The target is TRAF3-interacting protein 1 from Neoptera, in a stretch that may be only one domain of the protein.

Target sequence: MADNVKPDVIKKTQQMLLPYFTEPPLTEKLLRKPPFRYIHDIITTIIKKTGFLDGLFTAAELQSESLKDRSSKIKFLNKLIYVVESTTGEHLSVKANKIIAGLEPAKTNQLLQLIGKALKNKVECGIKWLS

The binder is a nanobody, and both chains are numbered sequentially as shown, not by an antibody scheme.

Starting binder sequence: QVQLVESGGGVVQPGRSLRLSCAASGSTSSIFAMGWYRQAPGKQRELVASILSRSGETNYADSVKGRFTISRDNSKNTMYLQMNSLKPEDTAVYYCYAYLIYLSGGRVTSQEDYWGQGTQVTVSS

Folding the sequences together gives this model.
């Protein structure tokens, strides 16, 4: 019964994020076990296209080649998790070290889904992401 | 902004224990993480231990794992470092540290570091 993520979870992630970007592609293969570089690409794209999370990361943190060691990846993910929880008021059980290890991908998908929820709430309220 | 006040430093023999405290006041609801850094004479300041404000997840430098324990009392906005089995190599000024992330309307408006003044820990026979 491993940490396999169910297809319905993957489909929900795709449905919630596809309105905002098509690249990087939200493939079942990548969402079943998302590598850090893939998550990083998703986040940088969301910042660029929507402005959500703007101001959270330094210019260096937005360059994937600058995040080479484990501690810098953990810091990136912990800041991301903190802000997504803070903006939505919802709890996430995902842990940064598990994401980096490719473990518990269902929880990683929950993080991505909550990002999609945050984006939907802002669009539906007509609120711009700008200052 | 926060103000950080350390206490609990001192001079102890090797193998003994000390407990450091750091009281935080001010904008404590914006604290993302807290931690302890130390700086020995002639060396760079190094991370000893950290704790995330919401989850309580901890991280330790390899040199202190198994000997030091970081904890936080949310009701008092106070962080602790329990230092057991102290060695002469642990001699340093220990600094309380806090990292704050400020939000307004889902947007990060600023991120700031705050440091305490430091407390001396000396381990010598």
């Amino acid at each position: 019964m491993a940490d396999n993520v169910k297809p319905d979870v993957i489909k929900k992630t795709q449905q919630m994020l596809l309105p905002y970007f098509t690249e990087p592609p939200l493939t079942e293969k990548l969402l079943r076990k998302p590598p850090f570089r893939y998550i990083h690409d998703i986040i940088t794209t969301i910042i660029k296209k929507t402005g959500f999370l703007d101001g959270l990361f330094t210019a260096a943190e937005l360059q994937s080649e600058s995040l080479k060691d484990r501690s810098s990846k953990i810091k990136f993910l912990n800041k991301l998790i903190y802000v997504v929880e803070s903006t939505t008021g919802e709890h996430l059980s995902v842990k940064a070290n598990k994401i980096i290890a490719g473990l518990e991908p269902a929880k990683t998908n929950q993080l991505l889904q909550l990002i999609g929820k945050a984006l939907k709430n802002k669009v539906e309220c007509g609120i711009k992401w700008l200052s | 902004q926060v103000q950080l006040v350390e206490s609990g430093g001192g001079v102890v023999q090797p193998g003994r224990s000390l407990r450091l405290s750091c009281a935080a006041s001010g904008s404590t609801s914006s604290i993302f993480a807290m931690g302890w850094y130390r700086q020995a004479p002639g060396k760079q300041r190094e991370l000893v231990a950290s704790i995330l404000s919401r989850s309580g997840e901890t991280n330790y430098a390899d040199s202190v794992k198994g000997r030091f324990t970081i904890s936080r009392d949310n009701s008092k906005n106070t962080m602790y470092l329990q230092m057991n089995s102290l060695k002469p190599e642990d001699t340093a000024v220990y600094y309380c540290y806090a990292y704050l992330i400020y939000l307004s309307g889902g947007r990060v408006t600023s991120q700031e570091d705050y440091w305490g003044q430091g407390t001396q820990v000396t381990v010598s026979s």

Everything said below about contacts and about binding is read from computed models of the complex and from how favourably their interfaces rate; none of it has been measured.

With S53G+E57R, the binder is predicted to bind the target far less tightly than the starting design, which is the first reference. Both positions lie in CDR2, at the margin of the interface. In the reference, Ser53 only grazes the target's Tyr82, and Glu57 comes just within reach of the target's Lys95. Once both are changed, the model no longer settles on a trustworthy placement of the nanobody, so there are no new contacts to compare. One plausible reason is charge: Glu57 is opposite in sign to Lys95, whereas Arg57 would repel it. The round cannot say how much of the loss belongs to Gly53. The starting design remains the reference.

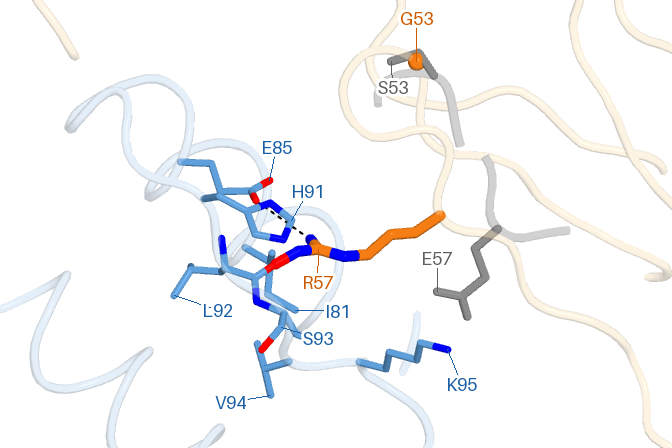
Close-up of S53G and E57R, with the old side chains in gray, the new ones in orange and the target's residues, among them Tyr82's neighbour Ile81, Glu85 and Lys95, in blue. Each close-up shows one of several predicted models, with close polar atoms joined by dashes; a bond that most other predictions lack is treated as absent in the text.

T28I+S30N: essentially no change in predicted binding. These two swaps sit in CDR1. Thr28 has no lasting contact with the target, and Ile28 finds none either. Ser30 lies lightly against the target's Tyr82, and Asn30 does the same. Since neither position carries much of the interface in this model, it is reasonable that exchanging a small polar residue for a greasy one, and another for a slightly larger polar one, leaves the prediction level. The starting design is kept as the reference.

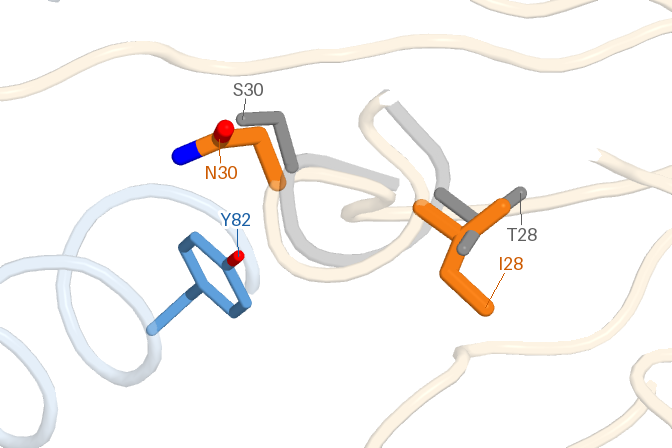
Close-up of T28I and S30N beside the target's Tyr82.

In the F32L+R54Y variant, recognition of the target is predicted to be much poorer. Here the swaps fall on two residues with substantial contacts. Phe32, in CDR1, packs against the target's Asn78, Lys79 and Tyr82. Arg54, in CDR2, forms a salt bridge with the target's Glu85, packs on Tyr82 and Glu85, and hydrogen-bonds through its side chain to the backbone of Tyr82 and to Ser86. With Leu32 and Tyr54 in place, the model offers no dependable pose. A likely contributor is that tyrosine has no positive charge with which to answer Glu85, although the loss of the aromatic ring at position 32 may matter as much. The reference does not move.

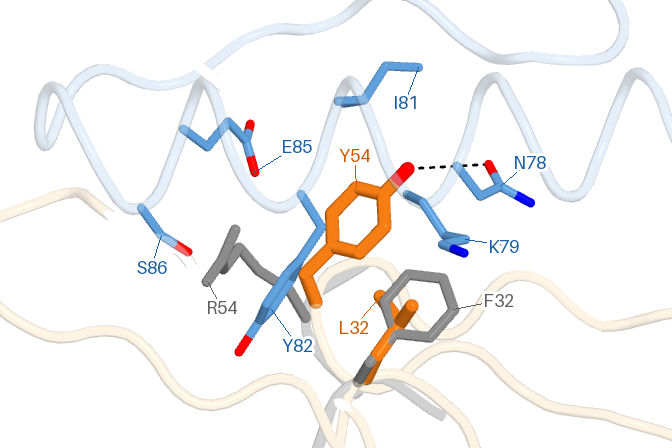
Close-up of F32L and R54Y, with the target's Asn78, Lys79, Tyr82, Glu85 and Ser86 among the residues drawn.

Consider I31F+I101M, which is predicted to worsen binding severely. Ile31, in CDR1, makes only slight contact with the target's Tyr82. Ile101, in CDR3, is more deeply involved, packing on the target's Leu56, Lys79 and Tyr82. The variant's placement on the target cannot be relied on, so what Phe31 and Met101 would touch is unknown. Both replacements are hydrophobic, so polarity is not the obvious problem; a change of shape in a close-packed area is a more likely one. Which of the two swaps does the damage stays open, and the starting design is still the reference.

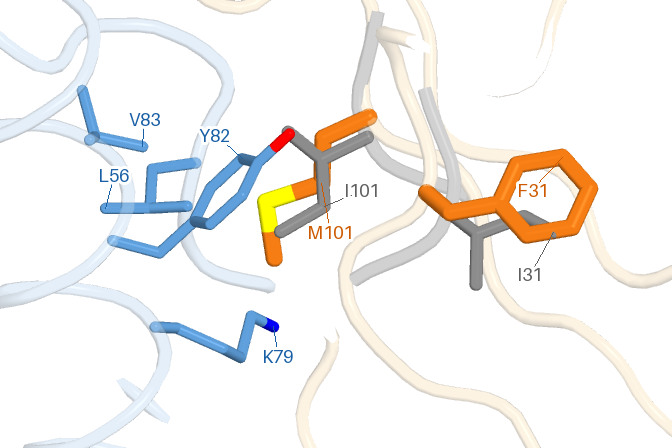
Close-up of I31F and I101M near the target's Leu56, Lys79, Tyr82 and Val83.

Y99E+S104N is worth a look, because it is predicted to improve binding to the target. Both residues are in CDR3. Tyr99 lightly touches the target's Lys79, while Glu99 forms a salt bridge with the target's Lys75. Position 104 has no steady contact as either serine or asparagine. Elsewhere, Phe32 extends its packing to Lys75, but Arg54 gives up its hydrogen bonds to Ser86 and to the backbone of Tyr82, and Gln111 loses one to Lys79. The pairing of Glu99 with a lysine is the most natural explanation for the gain, though S104N was not tested apart from it. This variant becomes the new reference, carrying Glu99 and Asn104 forward.

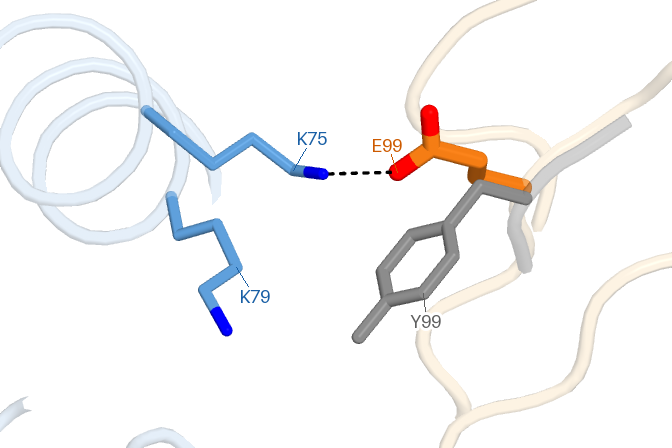
Close-up of Y99E with the target's Lys75 and Lys79.

With F32Q+I101M, the binder is predicted to bind the target far less tightly than the new reference. Phe32 now packs on the target's Lys75, Asn78, Lys79 and Tyr82, and Ile101 still covers Leu56, Lys79 and Tyr82. After the swaps the model loses its confident placement. Glutamine is polar and has no aromatic ring, so it would be expected to make a poor substitute for phenylalanine's broad, greasy face. Met101 is present as well, however, and the blame cannot be divided between them. The reference with Glu99 and Asn104 stands.

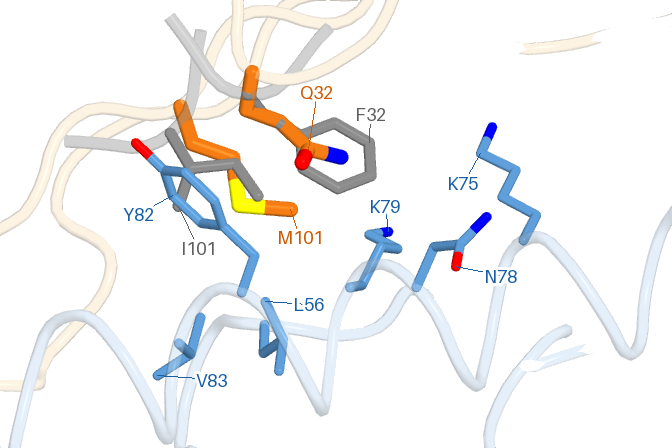
Close-up of F32Q and I101M, with the target's Leu56, Lys75, Asn78, Lys79 and Tyr82 among the residues drawn.

V108F+Q111D: no real change in predicted binding, in spite of a good deal of rearrangement. In CDR3 of the reference, Val108 packs on the target's Gly55 and Leu56, and the side chain of Gln111 hydrogen-bonds to the backbone of those same two residues while also packing on Leu56. Phe108 spreads over the target's Phe52, Leu53, Leu56 and Val83, and its backbone pairs with that of Asp54. Asp111 holds nothing steadily. The pose shifts: Arg107 packs on Gly55 and Glu112 forms a salt bridge with Lys75, but Phe32 leaves Lys75 and Leu103 leaves Val83. The larger aromatic contact may roughly pay for what is lost. The reference is retained.

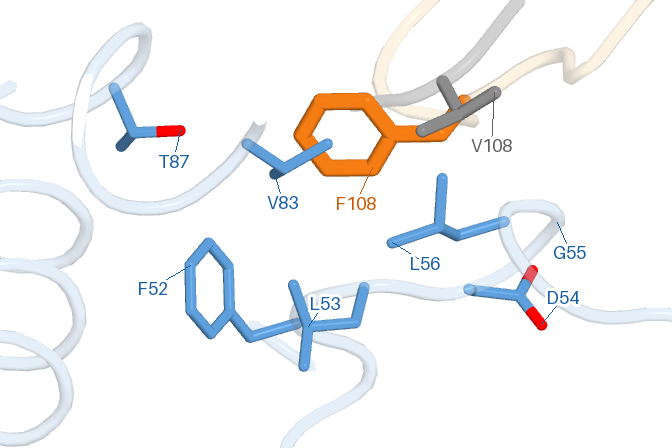
Close-up of V108F with the target's Phe52, Leu53, Asp54, Gly55, Leu56, Val83 and Thr87.

In the S29G+I101N variant, recognition of the target is predicted to be far poorer. Ser29, in CDR1, merely brushes the target's Tyr82, whereas Ile101 packs on Leu56, Lys79 and Tyr82. No reliable pose survives the two swaps. Asparagine's polar amide is badly suited to replace a hydrophobic side chain set against Leu56 and Tyr82, which is a reasonable inference for the loss, but Gly29 is not cleared by this round. The reference remains as it was.

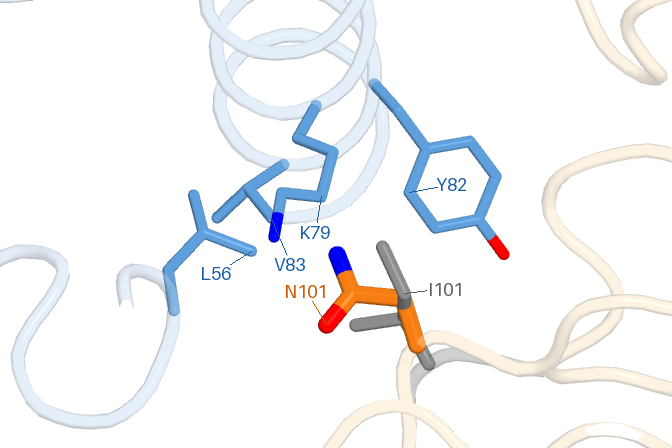
Close-up of I101N, with the variant laid onto the earlier design's pose, near the target's Leu56, Lys79, Tyr82 and Val83.

Consider F32I+L52R, which is predicted to worsen binding. Ile32 keeps the packing on the target's Lys79 and Tyr82 but loses Lys75 and Asn78. In CDR2, Leu52 packs on the target's Asn78; Arg52 does too, and adds a salt bridge with Glu85. The pose shifts, bringing Leu47 onto Ser71, Glu57 onto Lys95 and an Arg54 hydrogen bond to Ser86, while the salt bridge from Glu99 to Lys75 and the packing of Leu103 on Val83 disappear. Isoleucine's smaller, non-aromatic side chain probably covers less of the target, and the added arginine does not make up the difference. The reference is not replaced.

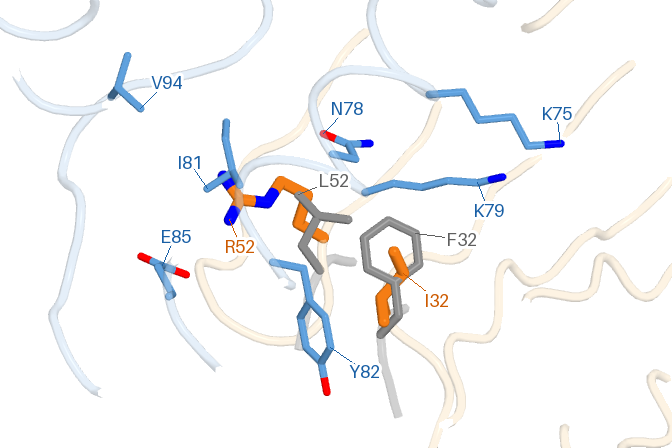
Close-up of F32I and L52R, with the target's Lys75, Asn78, Lys79, Tyr82 and Glu85 among the residues drawn.

L103R+G105I is worth a look, because it is predicted to impair binding to the target even as it adds contacts. In CDR3, Leu103 packs on the target's Val83. Arg103 packs on Val83 and Ser86, and its side chain hydrogen-bonds to Ser86, to the backbone of Ser86 and to Thr87. Gly105 uses its backbone to hydrogen-bond to the target's Lys122; with Ile105 that backbone bond goes to Thr87 instead. The list of contacts does not explain the poorer prediction, a reminder that more hydrogen bonds need not mean a better interface. The reference is unchanged.

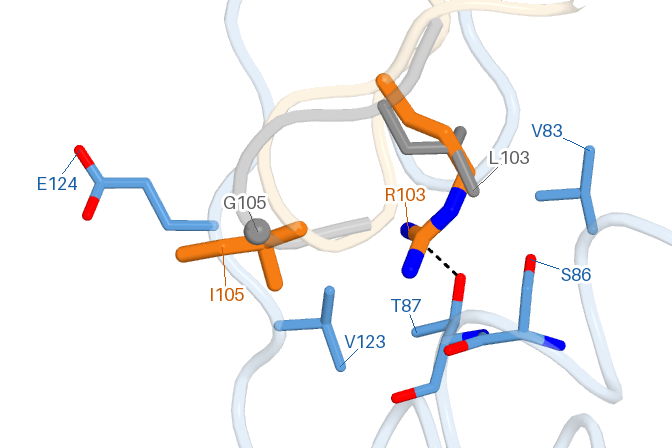
Close-up of L103R and G105I with the target's Val83, Ser86, Thr87, Val123 and Glu124.

With S30N+L103V, the binder is predicted to bind the target more tightly. Ser30 only skims the target's Tyr82, whereas Asn30 hydrogen-bonds to it through its backbone. Val103 keeps Leu103's packing on Val83 and adds Ser86. Arg54 also recovers its side-chain hydrogen bonds to Ser86 and to the backbone of Tyr82. A more compact side chain at 103 may let the loop sit better here, but S30N came along with it. That swap made no difference when paired with T28I, though this was on the starting design, so the comparison is suggestive at most. The variant becomes the reference, now with Asn30 and Val103.

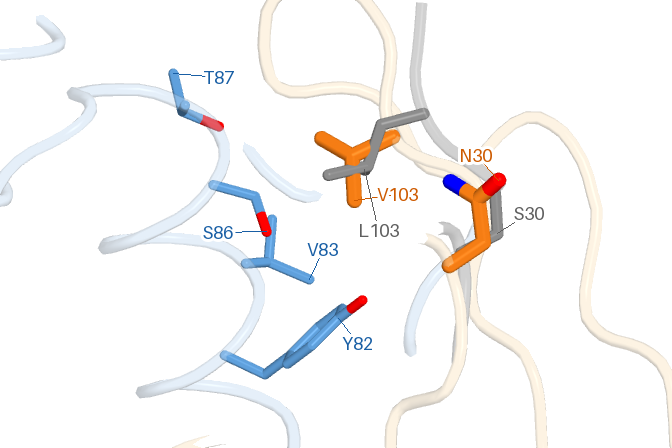
Close-up of S30N and L103V with the target's Tyr82, Val83, Ser86 and Thr87.

V108I+Q111E: a far worse binder by prediction. In the reference, Val108 pairs backbone to backbone with the target's Asp54 and packs on Gly55 and Leu56, while the side chain of Gln111 hydrogen-bonds to the backbone of Gly55 and Leu56. With Ile108 and Glu111, the modelled pose is no longer dependable. Losing the glutamine does not account for this by itself, since V108F+Q111D also gave it up and stayed level. The contacts leave the cause unsettled, and the reference carries on unchanged.

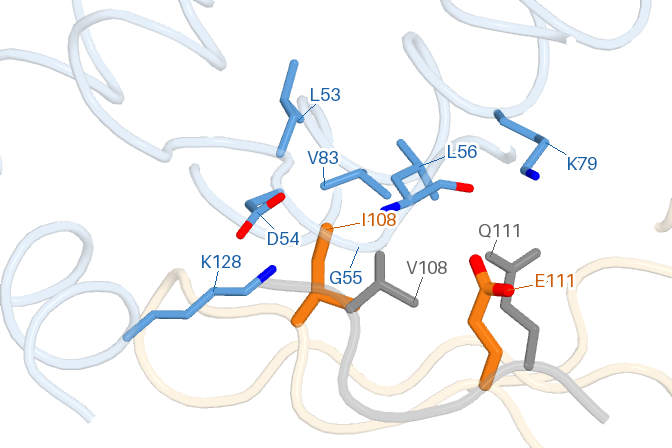
Close-up of V108I and Q111E, with the target's Leu53, Asp54, Gly55, Leu56 and Lys79 among the residues drawn.

In the V103R+V108F variant, recognition of the target is predicted to be poorer. Val103 packs on the target's Val83 and Ser86; Arg103 turns to Trp129 instead. Phe108 packs on Leu53, Leu56 and Val83 and keeps the backbone pairing with Asp54. Glu112 gains a salt bridge with Lys75, but Asn30 loses its backbone hydrogen bond to Tyr82, and Arg54 loses those to Ser86 and to the backbone of Tyr82. The long, charged arginine probably fits less well beside Val83 than the small valine did, and Phe108's wider packing does not compensate. The reference keeps Val103 and Val108.

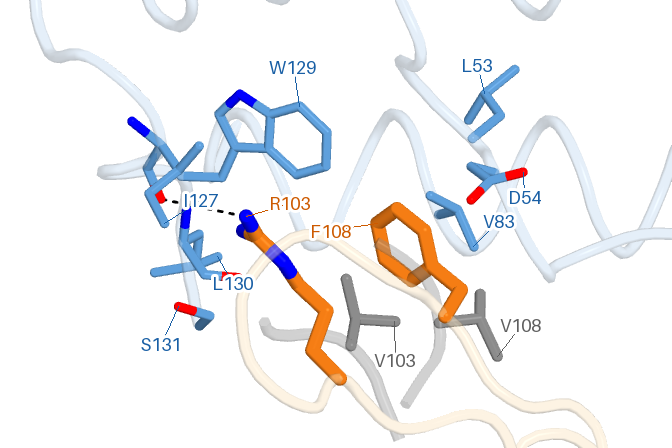
Close-up of V103R and V108F, with the target's Leu53, Asp54, Val83 and Trp129 among the residues drawn.

Consider S29R+V103N, which is predicted to improve binding. Arg29 touches the target's Tyr82 as lightly as Ser29 did. The clearer change is at 103, where the packing of Val103 on Val83 and Ser86 gives way to side-chain hydrogen bonds from Asn103 to Ser86 and Thr87. Gly106 adds a backbone hydrogen bond to Thr87, while Arg54 again loses its hydrogen bonds to Ser86 and to the backbone of Tyr82. A short polar amide suits two hydroxyl-bearing residues, which may explain the gain, though Arg29's share is unknown. The variant becomes the reference, with Arg29 and Asn103 carried forward.

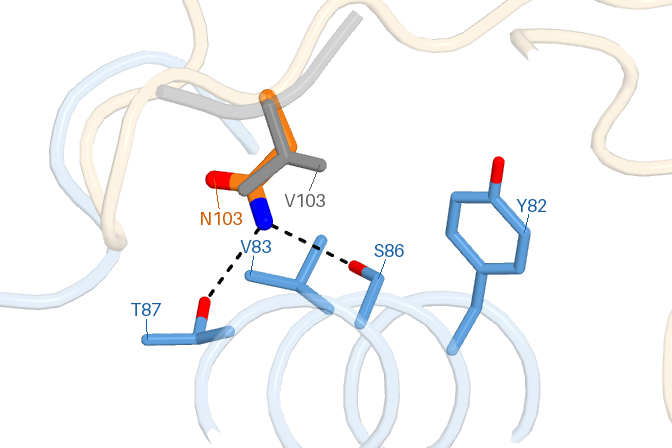
Close-up of V103N with the target's Tyr82, Val83, Ser86 and Thr87.

S55Y+E99G is worth a look, because it is predicted to impair binding to the target. In CDR2, Ser55 barely reaches the target's Lys95, while the side chain of Tyr55 hydrogen-bonds to the backbone of Leu92. In CDR3, Glu99 holds its salt bridge with Lys75, and Gly99, having no side chain, holds nothing. The loss of that charge pair is the likelier cause, and it agrees with the gain seen when Glu99 first appeared, but Tyr55 could also contribute. The reference stays in place.

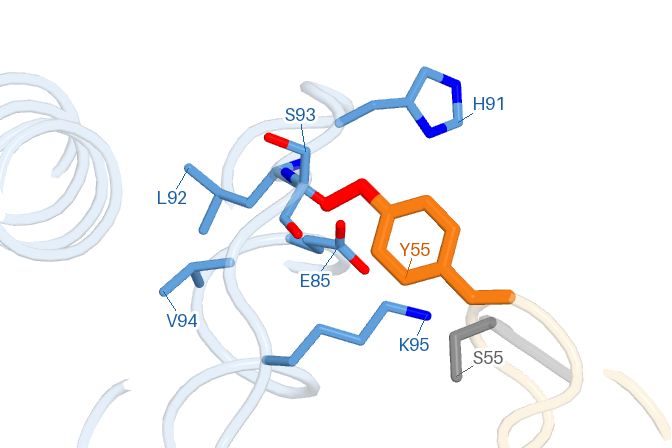
Close-up of S55Y, with the target's Glu85, Leu92 and Lys95 among the residues drawn.

With N103L+V108I, the binder is predicted to bind the target far less tightly. Leu103 loses the hydrogen bonds to the target's Ser86 and Thr87 and only skirts Val83 and Ser86. Ile108 packs on Leu53 and Leu56 but drops Gly55 and the backbone pairing with Asp54. Gly106 also loses its backbone pairing with Leu53, while Arg54 regains its hydrogen bonds to Ser86 and to the backbone of Tyr82. Leucine cannot hydrogen-bond through its side chain, which plausibly accounts for part of the loss; Ile108 may account for the rest. The reference holds.

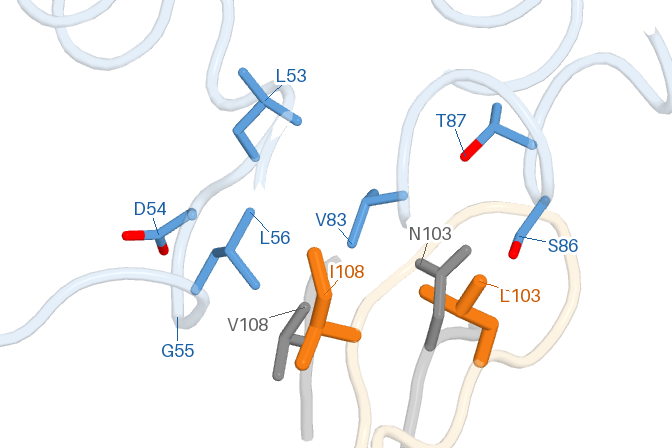
Close-up of N103L and V108I, with the target's Leu53, Asp54, Leu56, Ser86 and Thr87 among the residues drawn.

F32H+S53D: a far worse binder by prediction. Phe32 packs on the target's Lys75, Asn78, Lys79 and Tyr82, but His32 reaches only Asn78 and Tyr82. Ser53's slight touch on Tyr82 vanishes with Asp53, and the salt bridge from Glu99 to Lys75 is lost as well. Histidine keeps an aromatic ring, but a smaller and more polar one, so it probably covers this surface less well. Asp53 may add to the harm. The reference is unaltered.

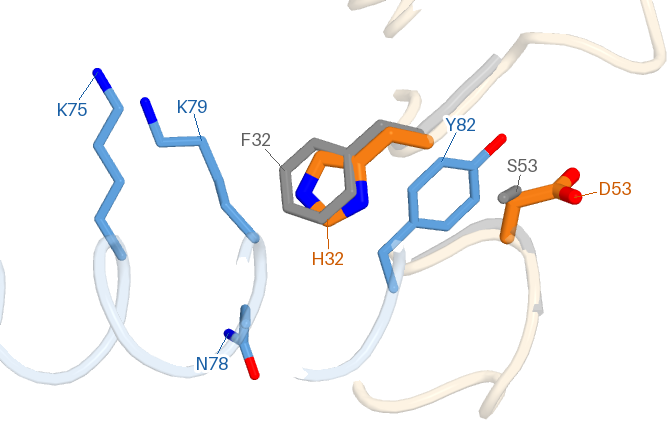
Close-up of F32H and S53D with the target's Lys75, Asn78, Lys79 and Tyr82.

In the R29S+N103I variant, recognition of the target is predicted to be poorer. Ser29 and Arg29 make the same faint contact with the target's Tyr82. Ile103 packs on Tyr82 and Val83, but the hydrogen bonds from Asn103 to Ser86 and Thr87 are gone, as is the one from the backbone of Gly106 to Thr87. Trading polar contacts for greasy ones seems a poor exchange beside these hydroxyls, although the return to Ser29 is part of the same result. The reference is kept.

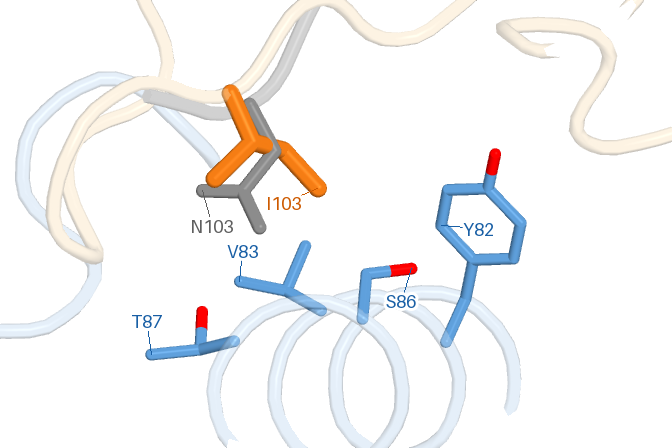
Close-up of N103I with the target's Tyr82, Val83, Ser86 and Thr87.

The best design overall is therefore the S29R+V103N variant, which differs from the starting binder by S29R, S30N, Y99E, L103N and S104N and is predicted to bind far better than it.

Final binder sequence: QVQLVESGGGVVQPGRSLRLSCAASGSTRNIFAMGWYRQAPGKQRELVASILSRSGETNYADSVKGRFTISRDNSKNTMYLQMNSLKPEDTAVYYCYAELIYNNGGRVTSQEDYWGQGTQVTVSS

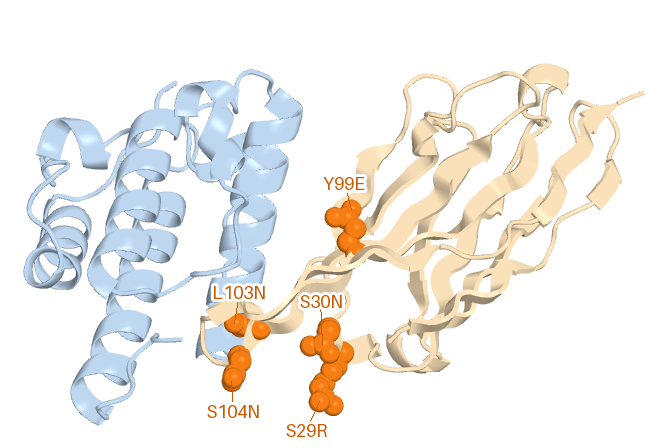
The whole final complex, with the target in pale blue, the binder in pale orange and the side chains that differ from the start as orange spheres.

Taken together, the predictions favor a binder that sets a hydrophobic core against the target's Leu56, Lys79 and Tyr82 and surrounds it with matched charges. Position 32 wants phenylalanine: leucine, isoleucine, glutamine and histidine all accompany losses, each alongside a second swap. Position 101 favors isoleucine, with methionine and asparagine both appearing only in much poorer variants. At 108, valine is the safest choice; isoleucine twice coincides with a large loss, while phenylalanine is level once and worse once.

Charge should be placed by sign. An acid at 99 suits the target's Lys75, and an arginine at 54 suits Glu85. Arg54's salt bridge looks more important than its hydrogen bonds, which are absent from the best design. Reversing the charge at 57, near Lys95, is best avoided.

Position 103 favors a short polar side chain facing Ser86 and Thr87. Asparagine does best, valine is serviceable, and leucine, isoleucine and arginine do less well, even though arginine can reach the same hydroxyls. Swaps at 53 are risky despite its slight contact, and glutamine at 111 is a sound default, since aspartate is tolerated once and glutamate is not. Because every round changes two residues, these remain preferences drawn from pairs, and the shares of Arg29, Asn30 and Asn104 in the gains are unresolved.